# A nanobody against a Ponticaulis DUF3617 protein

The surface this nanobody covers on its target, a DUF3617 domain-containing protein from Ponticaulis, includes an acidic stretch of strand, a patch of hydrophobic side chains and a glycine-containing loop with exposed backbone.

Target sequence, possibly one domain of the protein: MRTGLLGALALVFSSTAAAQSISLTEGEWTHTRATAVHGDPEIETRTVCVTSDMSETDYTALAARFSEPLFCEPEGVTETETGASFTMNCGLGSMYRSGEGVINIQSAEAYTVEARARLNIPGSARIYSTITETATRTGDC

Starting nanobody: QVQLQESGGGLVQAGGSLRLSCAASGSITRHDLVTWYRQAPGKQREWVATMVLERTAFYASSVEGRFTLSRDNAKNTVYLQMNSLKPEDTAVYYCNLQRQRREYWGQGTQVTVSS

Structure prediction before any mutation:
Amino acid sequence: MRTGLLGALALVFSSTAAAQSISLTEGEWTHTRATAVHGDPEIETRTVCVTSDMSETDYTALAARFSEPLFCEPEGVTETETGASFTMNCGLGSMYRSGEGVINIQSAEAYTVEARARLNIPGSARIYSTITETATRTGDC
Amino acid sequence: QVQLQESGGGLVQAGGSLRLSCAASGSITRHDLVTWYRQAPGKQREWVATMVLERTAFYASSVEGRFTLSRDNAKNTVYLQMNSLKPEDTAVYYCNLQRQRREYWGQGTQVTVSS
Repeated sequence: MRTGLLGALALVFSSTAAAQSISLTEGEWTHTRATAVHGDPEIETRTVCVTSDMSETDYTALAARFSEPLFCEPEGVTETETGASFTMNCGLGSMYRSGEGVINIQSAEAYTVEARARLNIPGSARIYSTITETATRTGDC
Repeated sequence: QVQLQESGGGLVQAGGSLRLSCAASGSITRHDLVTWYRQAPGKQREWVATMVLERTAFYASSVEGRFTLSRDNAKNTVYLQMNSLKPEDTAVYYCNLQRQRREYWGQGTQVTVSS
């Protein structure tokens, strides 16, 4: 099934956890990640060149790309109407111990990830970092 | 491998102040957790404070309001400013850095608060 043929993301996806294919437009992409615990976010910006080999992807891969700089691995990826939700496990020795996020696809040239991750701080308090990422195609490589 | 060196401990009277330093052998990144622990003789190691990101710190209730974390990235150093010291603060203070699923520990610095 092709998106052009049915226009639906749910074909043959009923009970099997088949990853949905996502097409991202080739080119230079700018990723802006904002991380906040309380108040002022810290902003990081990076660029990446999406080539033809990278343009076909899925939600598990996007969650993994989001999670990798946090030293976390995605565990559960569940499709939503406009993207996917996921959880991530970060293990011992990481700044985080776990997290959850939502990927929203705006177009073949833009998506966002909104996540929160539990800080790996001793003591009984559960303290979370909010991490948001905007990925947009901003030019040619 | 990251090497950590604590310094700044010593003997001080109750009500006094000390500043501990934790110097790292390389850069401390925004993705690192830097934590101070302390251990008094015959007691379990106790969490004191943790630095998160560039400027955010969390404290154990026993030290909140009296202790302050700060960092100097140019010197790869995190500081623990300890004010209004009490005899109960007497302990060996250890610096810990968590990075990329690994932990690194310093050798510790003795703080002794006399009454």

Numbering runs sequentially along each chain, with no antibody scheme applied. All structures and binding effects here are computed and would need confirming by experiment.

At the outset, the binder's CDR1 reaches the target's Glu42, Glu44 and Met95. CDR2 and neighbouring framework residues cover the target's Val37, Leu119, Ile121, Pro122 and Ile127, while CDR3 lies along its Phe71 and Gly93. The starting design is the first running best.

## Round 1

Once the Arg30→Ile/Arg55→Ser variant is adopted, the binder is predicted to bind more tightly, and this becomes the running best. In CDR1, Arg30 forms salt bridges with the target's Glu42 and Glu44, whereas isoleucine simply rests against Glu44. In CDR2, Arg55 only grazes the target's Glu42, and serine makes no lasting contact.

Nearby, the binder's His31 gains a hydrogen bond to the target's Glu44, and its Leu53 reaches the target's Val37. A better-seated pair of loops may outweigh the lost salt bridges, though neither substitution can be credited alone.

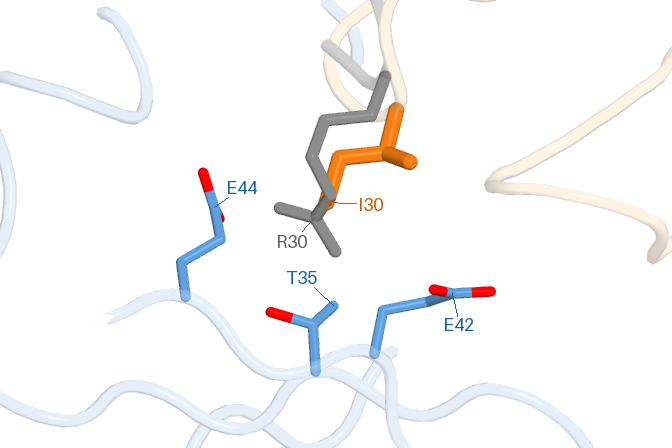
Arg30→Ile beside the target's Thr35, Glu42 and Glu44, with the old side chain gray, the new one orange and target residues blue. These views use one predicted model apiece and draw its polar contacts as dashes; the description keeps to bonds found in a majority of the models.

## Round 2

Gln98→Arg has essentially no effect on predicted binding and is not kept. Both side chains lie against the target's Gly93, and this CDR3 position trades a hydrogen bond to the backbone of the target's Ser94 for one to that of Asn120. The exchange appears to be even.

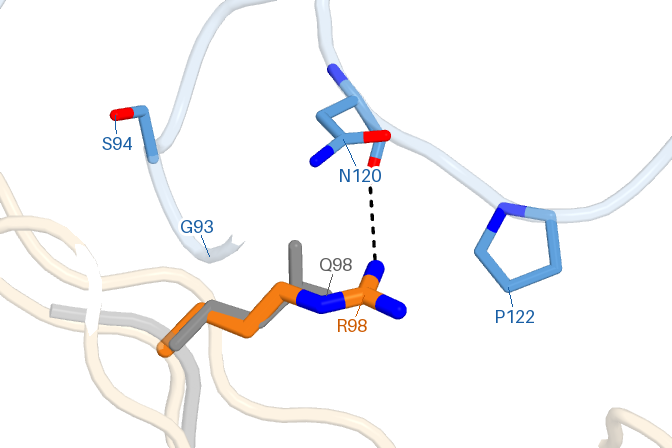
Gln98→Arg with the target's Gly93, Ser94, Asn120 and Pro122.

## Round 3

For His31→Phe/Thr56→Val, predicted affinity is far lower than for the running best, and the binder cannot be placed reliably. Phenylalanine cannot supply His31's hydrogen bond to the target's Glu44. Valine keeps the shape of Thr56, which touches the target's Val37, but lacks its hydroxyl. Either loss could matter.

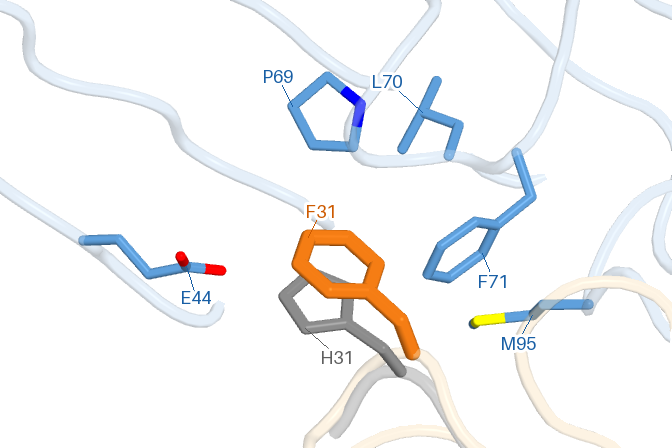
His31→Phe with the target's Glu44, Pro69, Leu70, Phe71 and Met95.

## Round 4

With Leu33→His/Gln100→Trp, the modelled hold on the target loosens sharply, leaving no trustworthy pose. Leu33 in CDR1 normally nestles against the target's Met95 and Asn120, and Gln100 in CDR3 against its Phe71. A polar ring may suit the methionine poorly, or tryptophan may be too bulky.

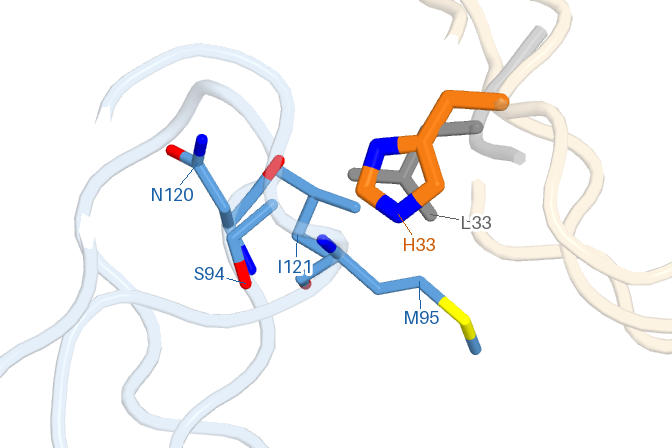
Leu33→His with the target's Ser94, Met95, Asn120 and Ile121.

## Round 5

Once Phe58→His is introduced, the binder is expected to bind far more loosely, with no dependable placement. Phe58 in CDR2 spans the target's Val37, His38, Ile121 and Ile127. Histidine is also aromatic but smaller and more polar, so this single substitution suggests that the patch needs a broad hydrophobic face.

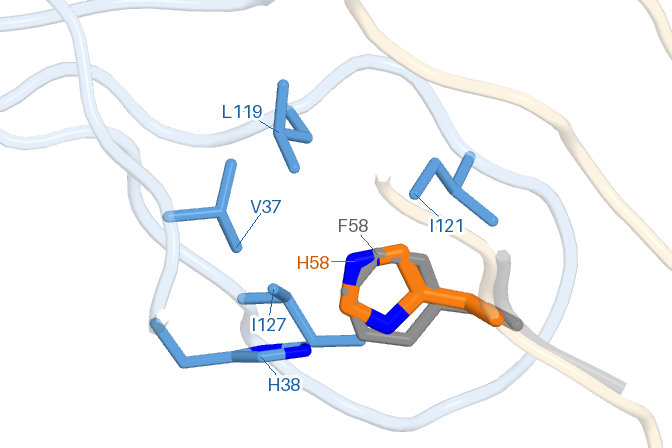
Phe58→His among the target's Val37, His38, Leu119, Ile121 and Ile127.

## Round 6

Thr50→Asn/Phe58→Glu greatly weakens predicted binding, and no convincing complex emerges. Both original CDR2 residues touch the target's Ile121. Burying a carboxylate where the phenyl ring sat should be costly, which fits round 5, although asparagine may add its own penalty.

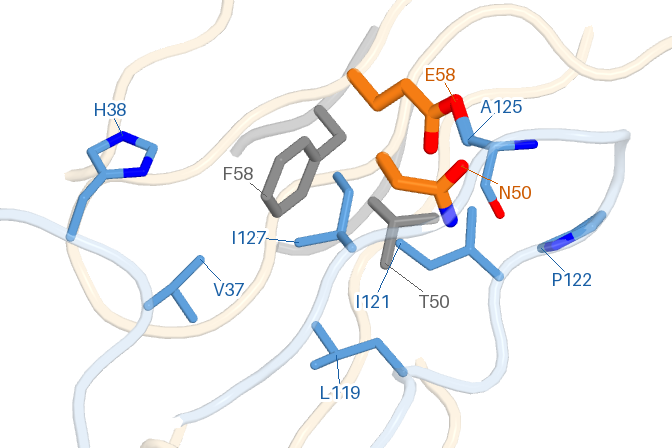
Thr50→Asn/Phe58→Glu with the target's Val37, His38, Leu119, Ile121, Pro122 and Ile127.

## Round 7

For Glu54→Ser, computed affinity is higher, and the variant becomes the running best. Glu54 in CDR2 holds a negative charge close to the target's Glu42. Serine removes that charge and hydrogen-bonds to Glu42 through both backbone and side chain, while the binder's Ile30 now touches the same glutamate. Replacing repulsion with hydrogen bonding is the likely explanation.

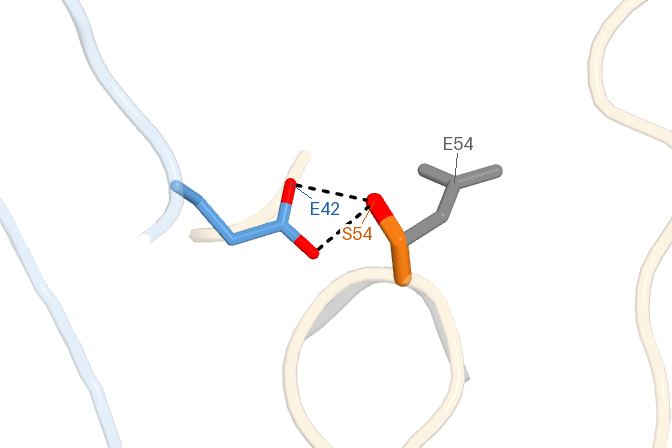
Glu54→Ser beside the target's Glu42.

## Round 8

With His31→Phe/Leu53→Asn, the predicted hold loosens greatly and the binder's position becomes uncertain. Phenylalanine again removes the group that bonds to the target's Glu44. Asparagine puts a polar amide in place of Leu53, which covers the target's Thr35, Ala36, Val37 and Glu42. Phe31 is shared with round 3, making it suspect without isolating it.

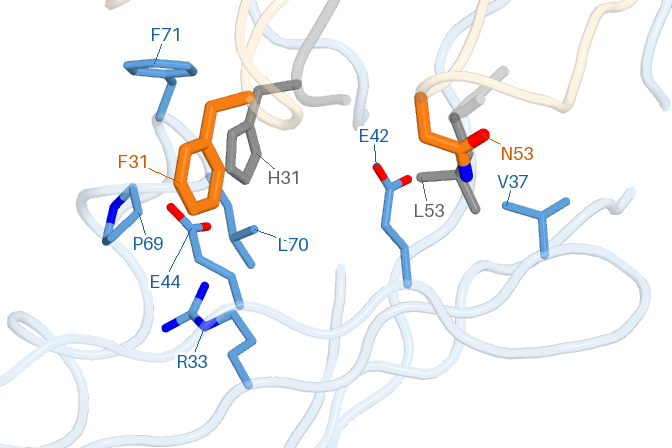
His31→Phe/Leu53→Asn with the target's Val37, Glu42, Glu44 and Phe71.

## Round 9

Once Arg101→Gly is made, the binder is predicted to bind about as before, so the running best stands. Arg101 in CDR3 hydrogen-bonds to the backbone of the target's Phe71 and leans on its Gly91. Glycine instead pairs backbone to backbone with the target's Leu92, while the binder's Gln98 loses its bonds to the target's Ser94 and Asn120. The arginine side chain seems dispensable here.

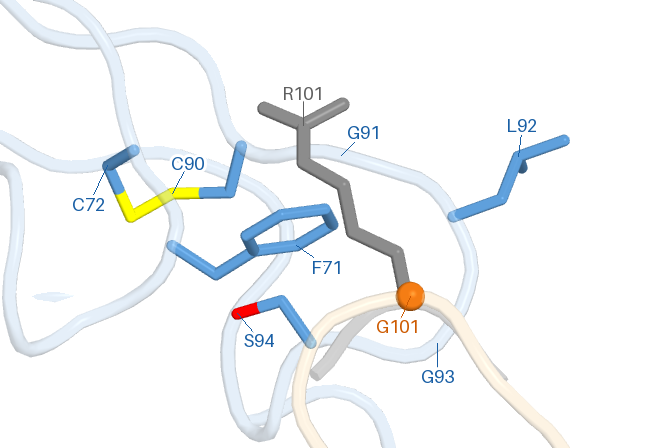
Arg101→Gly with the target's Phe71, Gly91, Leu92 and Gly93.

## Round 10

Thr50→Val/Arg101→Trp markedly weakens modelled binding. Valine keeps threonine's contact with the target's Ile121 and adds Pro122, but tryptophan gives up arginine's backbone bond to Phe71 and only brushes Leu92 and Gly93. The binder's Leu33 and Tyr37 also lose touch with the target's Asn120 and Pro122, respectively. Since glycine is tolerated at 101, added bulk or the lost Thr50 hydroxyl is a likelier cause than the missing arginine.

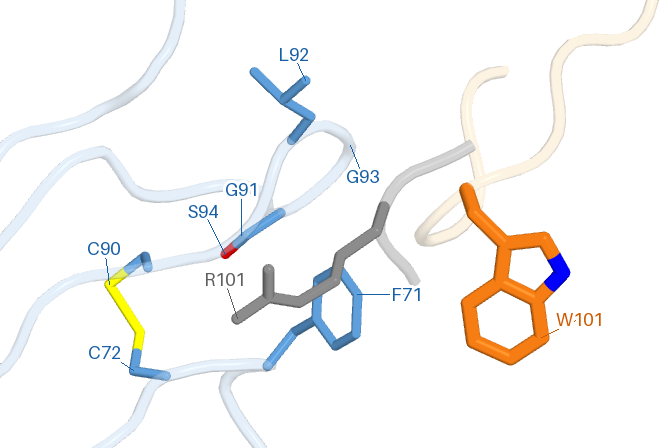
Arg101→Trp with the target's Phe71, Gly91, Leu92 and Gly93.

## Round 11

For Leu53→Lys/Arg101→Asn, expected affinity falls far below that of the running best. Lysine forms a salt bridge with the target's Glu42 but abandons leucine's contacts with Thr35, Ala36 and Val37, and the binder's Ser54 loses its backbone bond to Glu42. Asn101 merely skims the target's loop from Gly91 to Ser94. The new charge pair probably cannot repay the lost packing, though asparagine may share the blame.

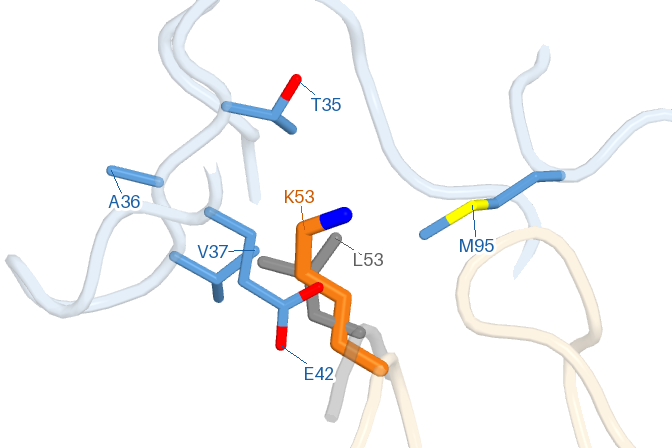
Leu53→Lys with the target's Thr35, Ala36, Val37, Glu42 and Met95.

## Round 12

With Thr50→Met/Leu53→Val, the computed hold loosens drastically, and no reliable pose is found. Methionine may crowd the target's Ile121, where threonine fits, while valine may be too short to cover the target's Thr35 to Val37 as leucine does. Both are hydrophobic, which suggests that shape matters too.

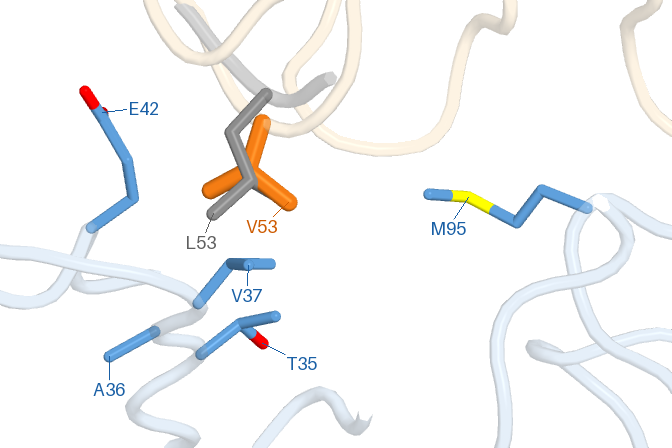
Leu53→Val with the target's Thr35, Ala36, Val37, Glu42 and Met95.

## Round 13

Once Asp32→Pro is in place, the binder is predicted to bind much as before, and the substitution is not retained. Proline sits against the target's Met95, which aspartate hardly reaches. However, its CDR1 neighbours Ile30 and His31 both lose the target's Glu44, so a stiffer loop may be trading one contact for another.

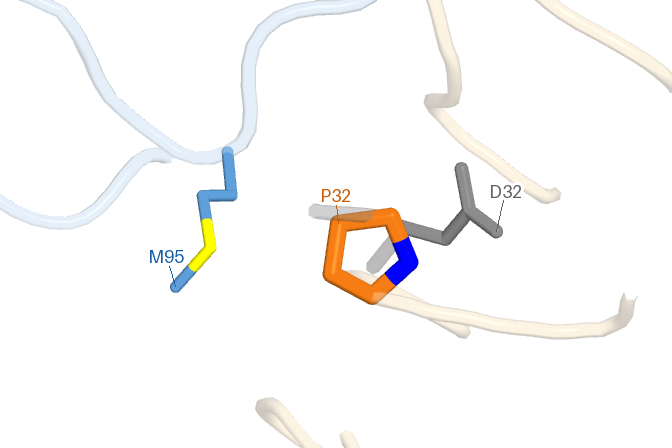
Asp32→Pro beside the target's Met95.

## Round 14

Arg101→Lys leaves predicted binding about level and is set aside. Lysine keeps the charge and lies against the target's Phe71, without arginine's hydrogen bond to that residue's backbone. As with glycine, losing this bond appears to cost little.

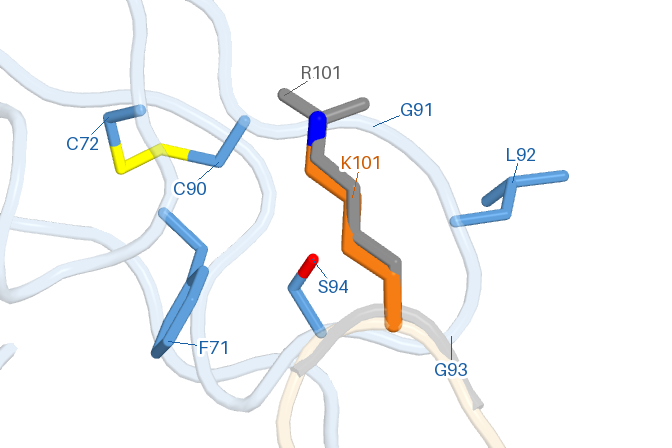
Arg101→Lys with the target's Phe71, Cys72, Gly91 and Gly93.

## Round 15

For Ile30→Arg/Gln98→Lys, modelled affinity is similar, and the running best stays. Arg30 restores the salt bridges with the target's Glu42 and Glu44. Lys98 touches the target's Gly93 and Asn120 but lacks glutamine's hydrogen bonds to the target backbone. The effects may cancel, or both may be small, as exposed salt bridges often are in their net contribution.

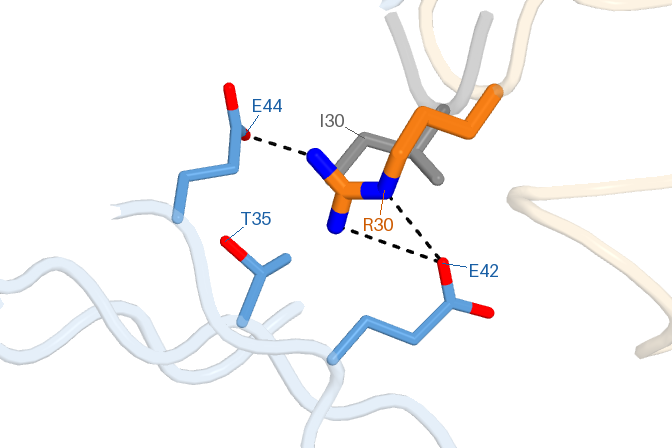
Ile30→Arg with the target's Thr35, Glu42 and Glu44.

## Round 16

With Leu33→Ile/Phe58→His, the predicted hold is much looser. Isoleucine keeps the target's Met95 but loses Asn120 and Ile121. Histidine retains the target's Ile121 and Ile127 but lets go of Val37 and His38, and the binder's Leu53 slips off Val37 too. This supports the idea that Phe58 bridges the two sides of the patch, while the cost of Ile33 alone remains unknown.

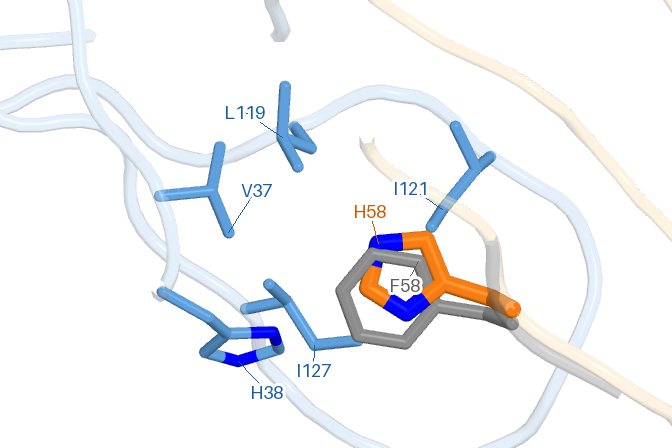
Phe58→His with the target's Val37, His38, Leu119, Ile121 and Ile127.

## Round 17

Once Arg99→Tyr is introduced, the binder is expected to bind as before, so arginine stays. Either residue makes only glancing contact with the target's Gly93. The binder's Gln98 and Gln100 gain hydrogen bonds to the Gly93 backbone as Gln98 loses those to the target's Ser94 and Asn120, apparently an even trade.

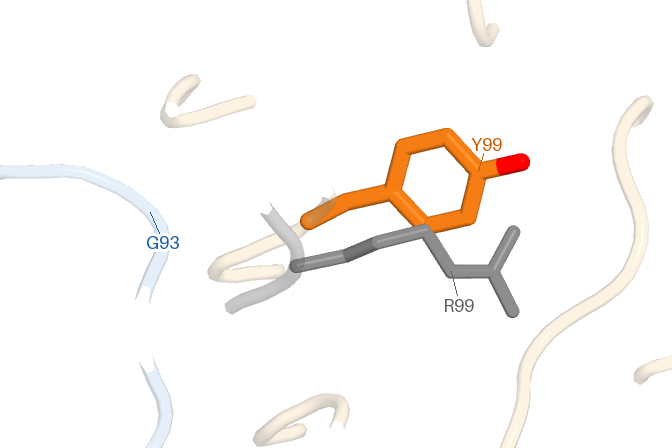
Arg99→Tyr beside the target's Gly93.

## Round 18

Arg99→Lys/Gln100→Glu improves predicted binding and is carried forward. Both positions now form backbone-to-backbone hydrogen bonds with the target's Gly93, and Glu100 keeps glutamine's contact with Phe71. The binder's Gln98 also bonds to the Gly93 backbone, and its Glu103 reaches the target's Leu92. The gain plausibly comes from CDR3 settling along this loop, but the substitutions' shares cannot be separated.

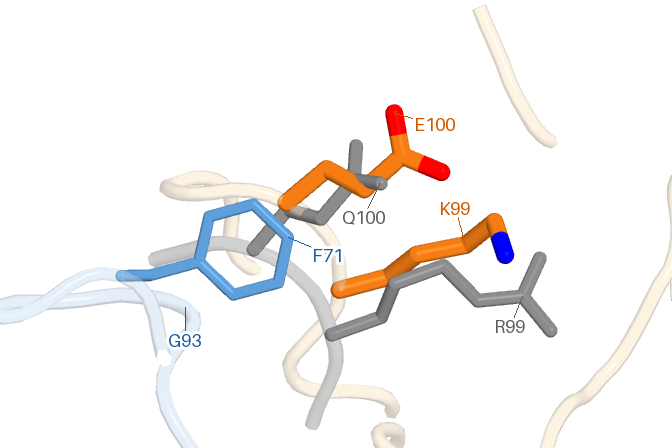
Arg99→Lys/Gln100→Glu with the target's Phe71 and Gly93.

## What this target wants

The best design overall carries Arg30→Ile/Glu54→Ser/Arg55→Ser/Arg99→Lys/Gln100→Glu. It is predicted to bind far better than the start, with a confidently modelled interface.

Final sequence: QVQLQESGGGLVQAGGSLRLSCAASGSITIHDLVTWYRQAPGKQREWVATMVLSSTAFYASSVEGRFTLSRDNAKNTVYLQMNSLKPEDTAVYYCNLQKERREYWGQGTQVTVSS

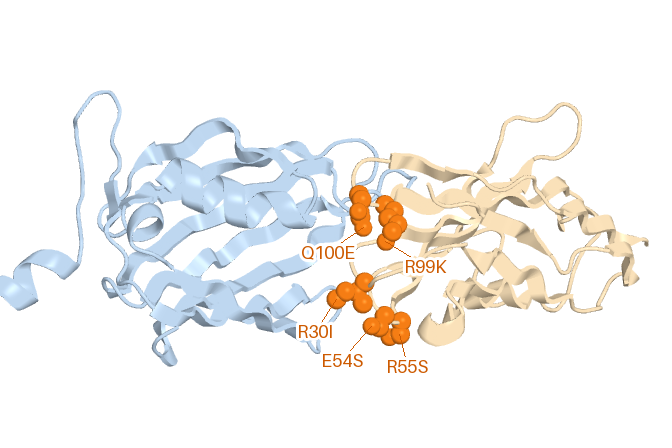
The whole final complex, with the target pale blue, the binder pale orange and side chains that differ from the start as orange spheres.

The predictions favor a well-fitted hydrophobic centre. The binder's Phe58 spans the target's Val37, Ile121 and Ile127, and histidine is a poor replacement even on its own. Leu53, Leu33 and Thr50 complete this surface, with framework Tyr37 and Trp47 against the target's Pro122. Every variant altering 33, 50 or 53 fares much worse, though always with a second substitution, so keeping them is the cautious choice.

At the target's Glu42 and Glu44, the predictions favor hydrogen-bond donors, namely the binder's Ser54 and, less certainly, His31. An acid at 54 is best avoided, and added salt bridges bring no evident benefit in the combinations tried.

Along the target's Gly93 loop, they favor a CDR3 that pairs backbone to backbone, as it does with Lys99 and Glu100. Positions 98, 99 and 101 accept some variety, although tryptophan at 100 or 101 and asparagine at 101 appear only in much poorer designs. Above all, the predictions favor refining these polar edges while leaving the hydrophobic centre intact.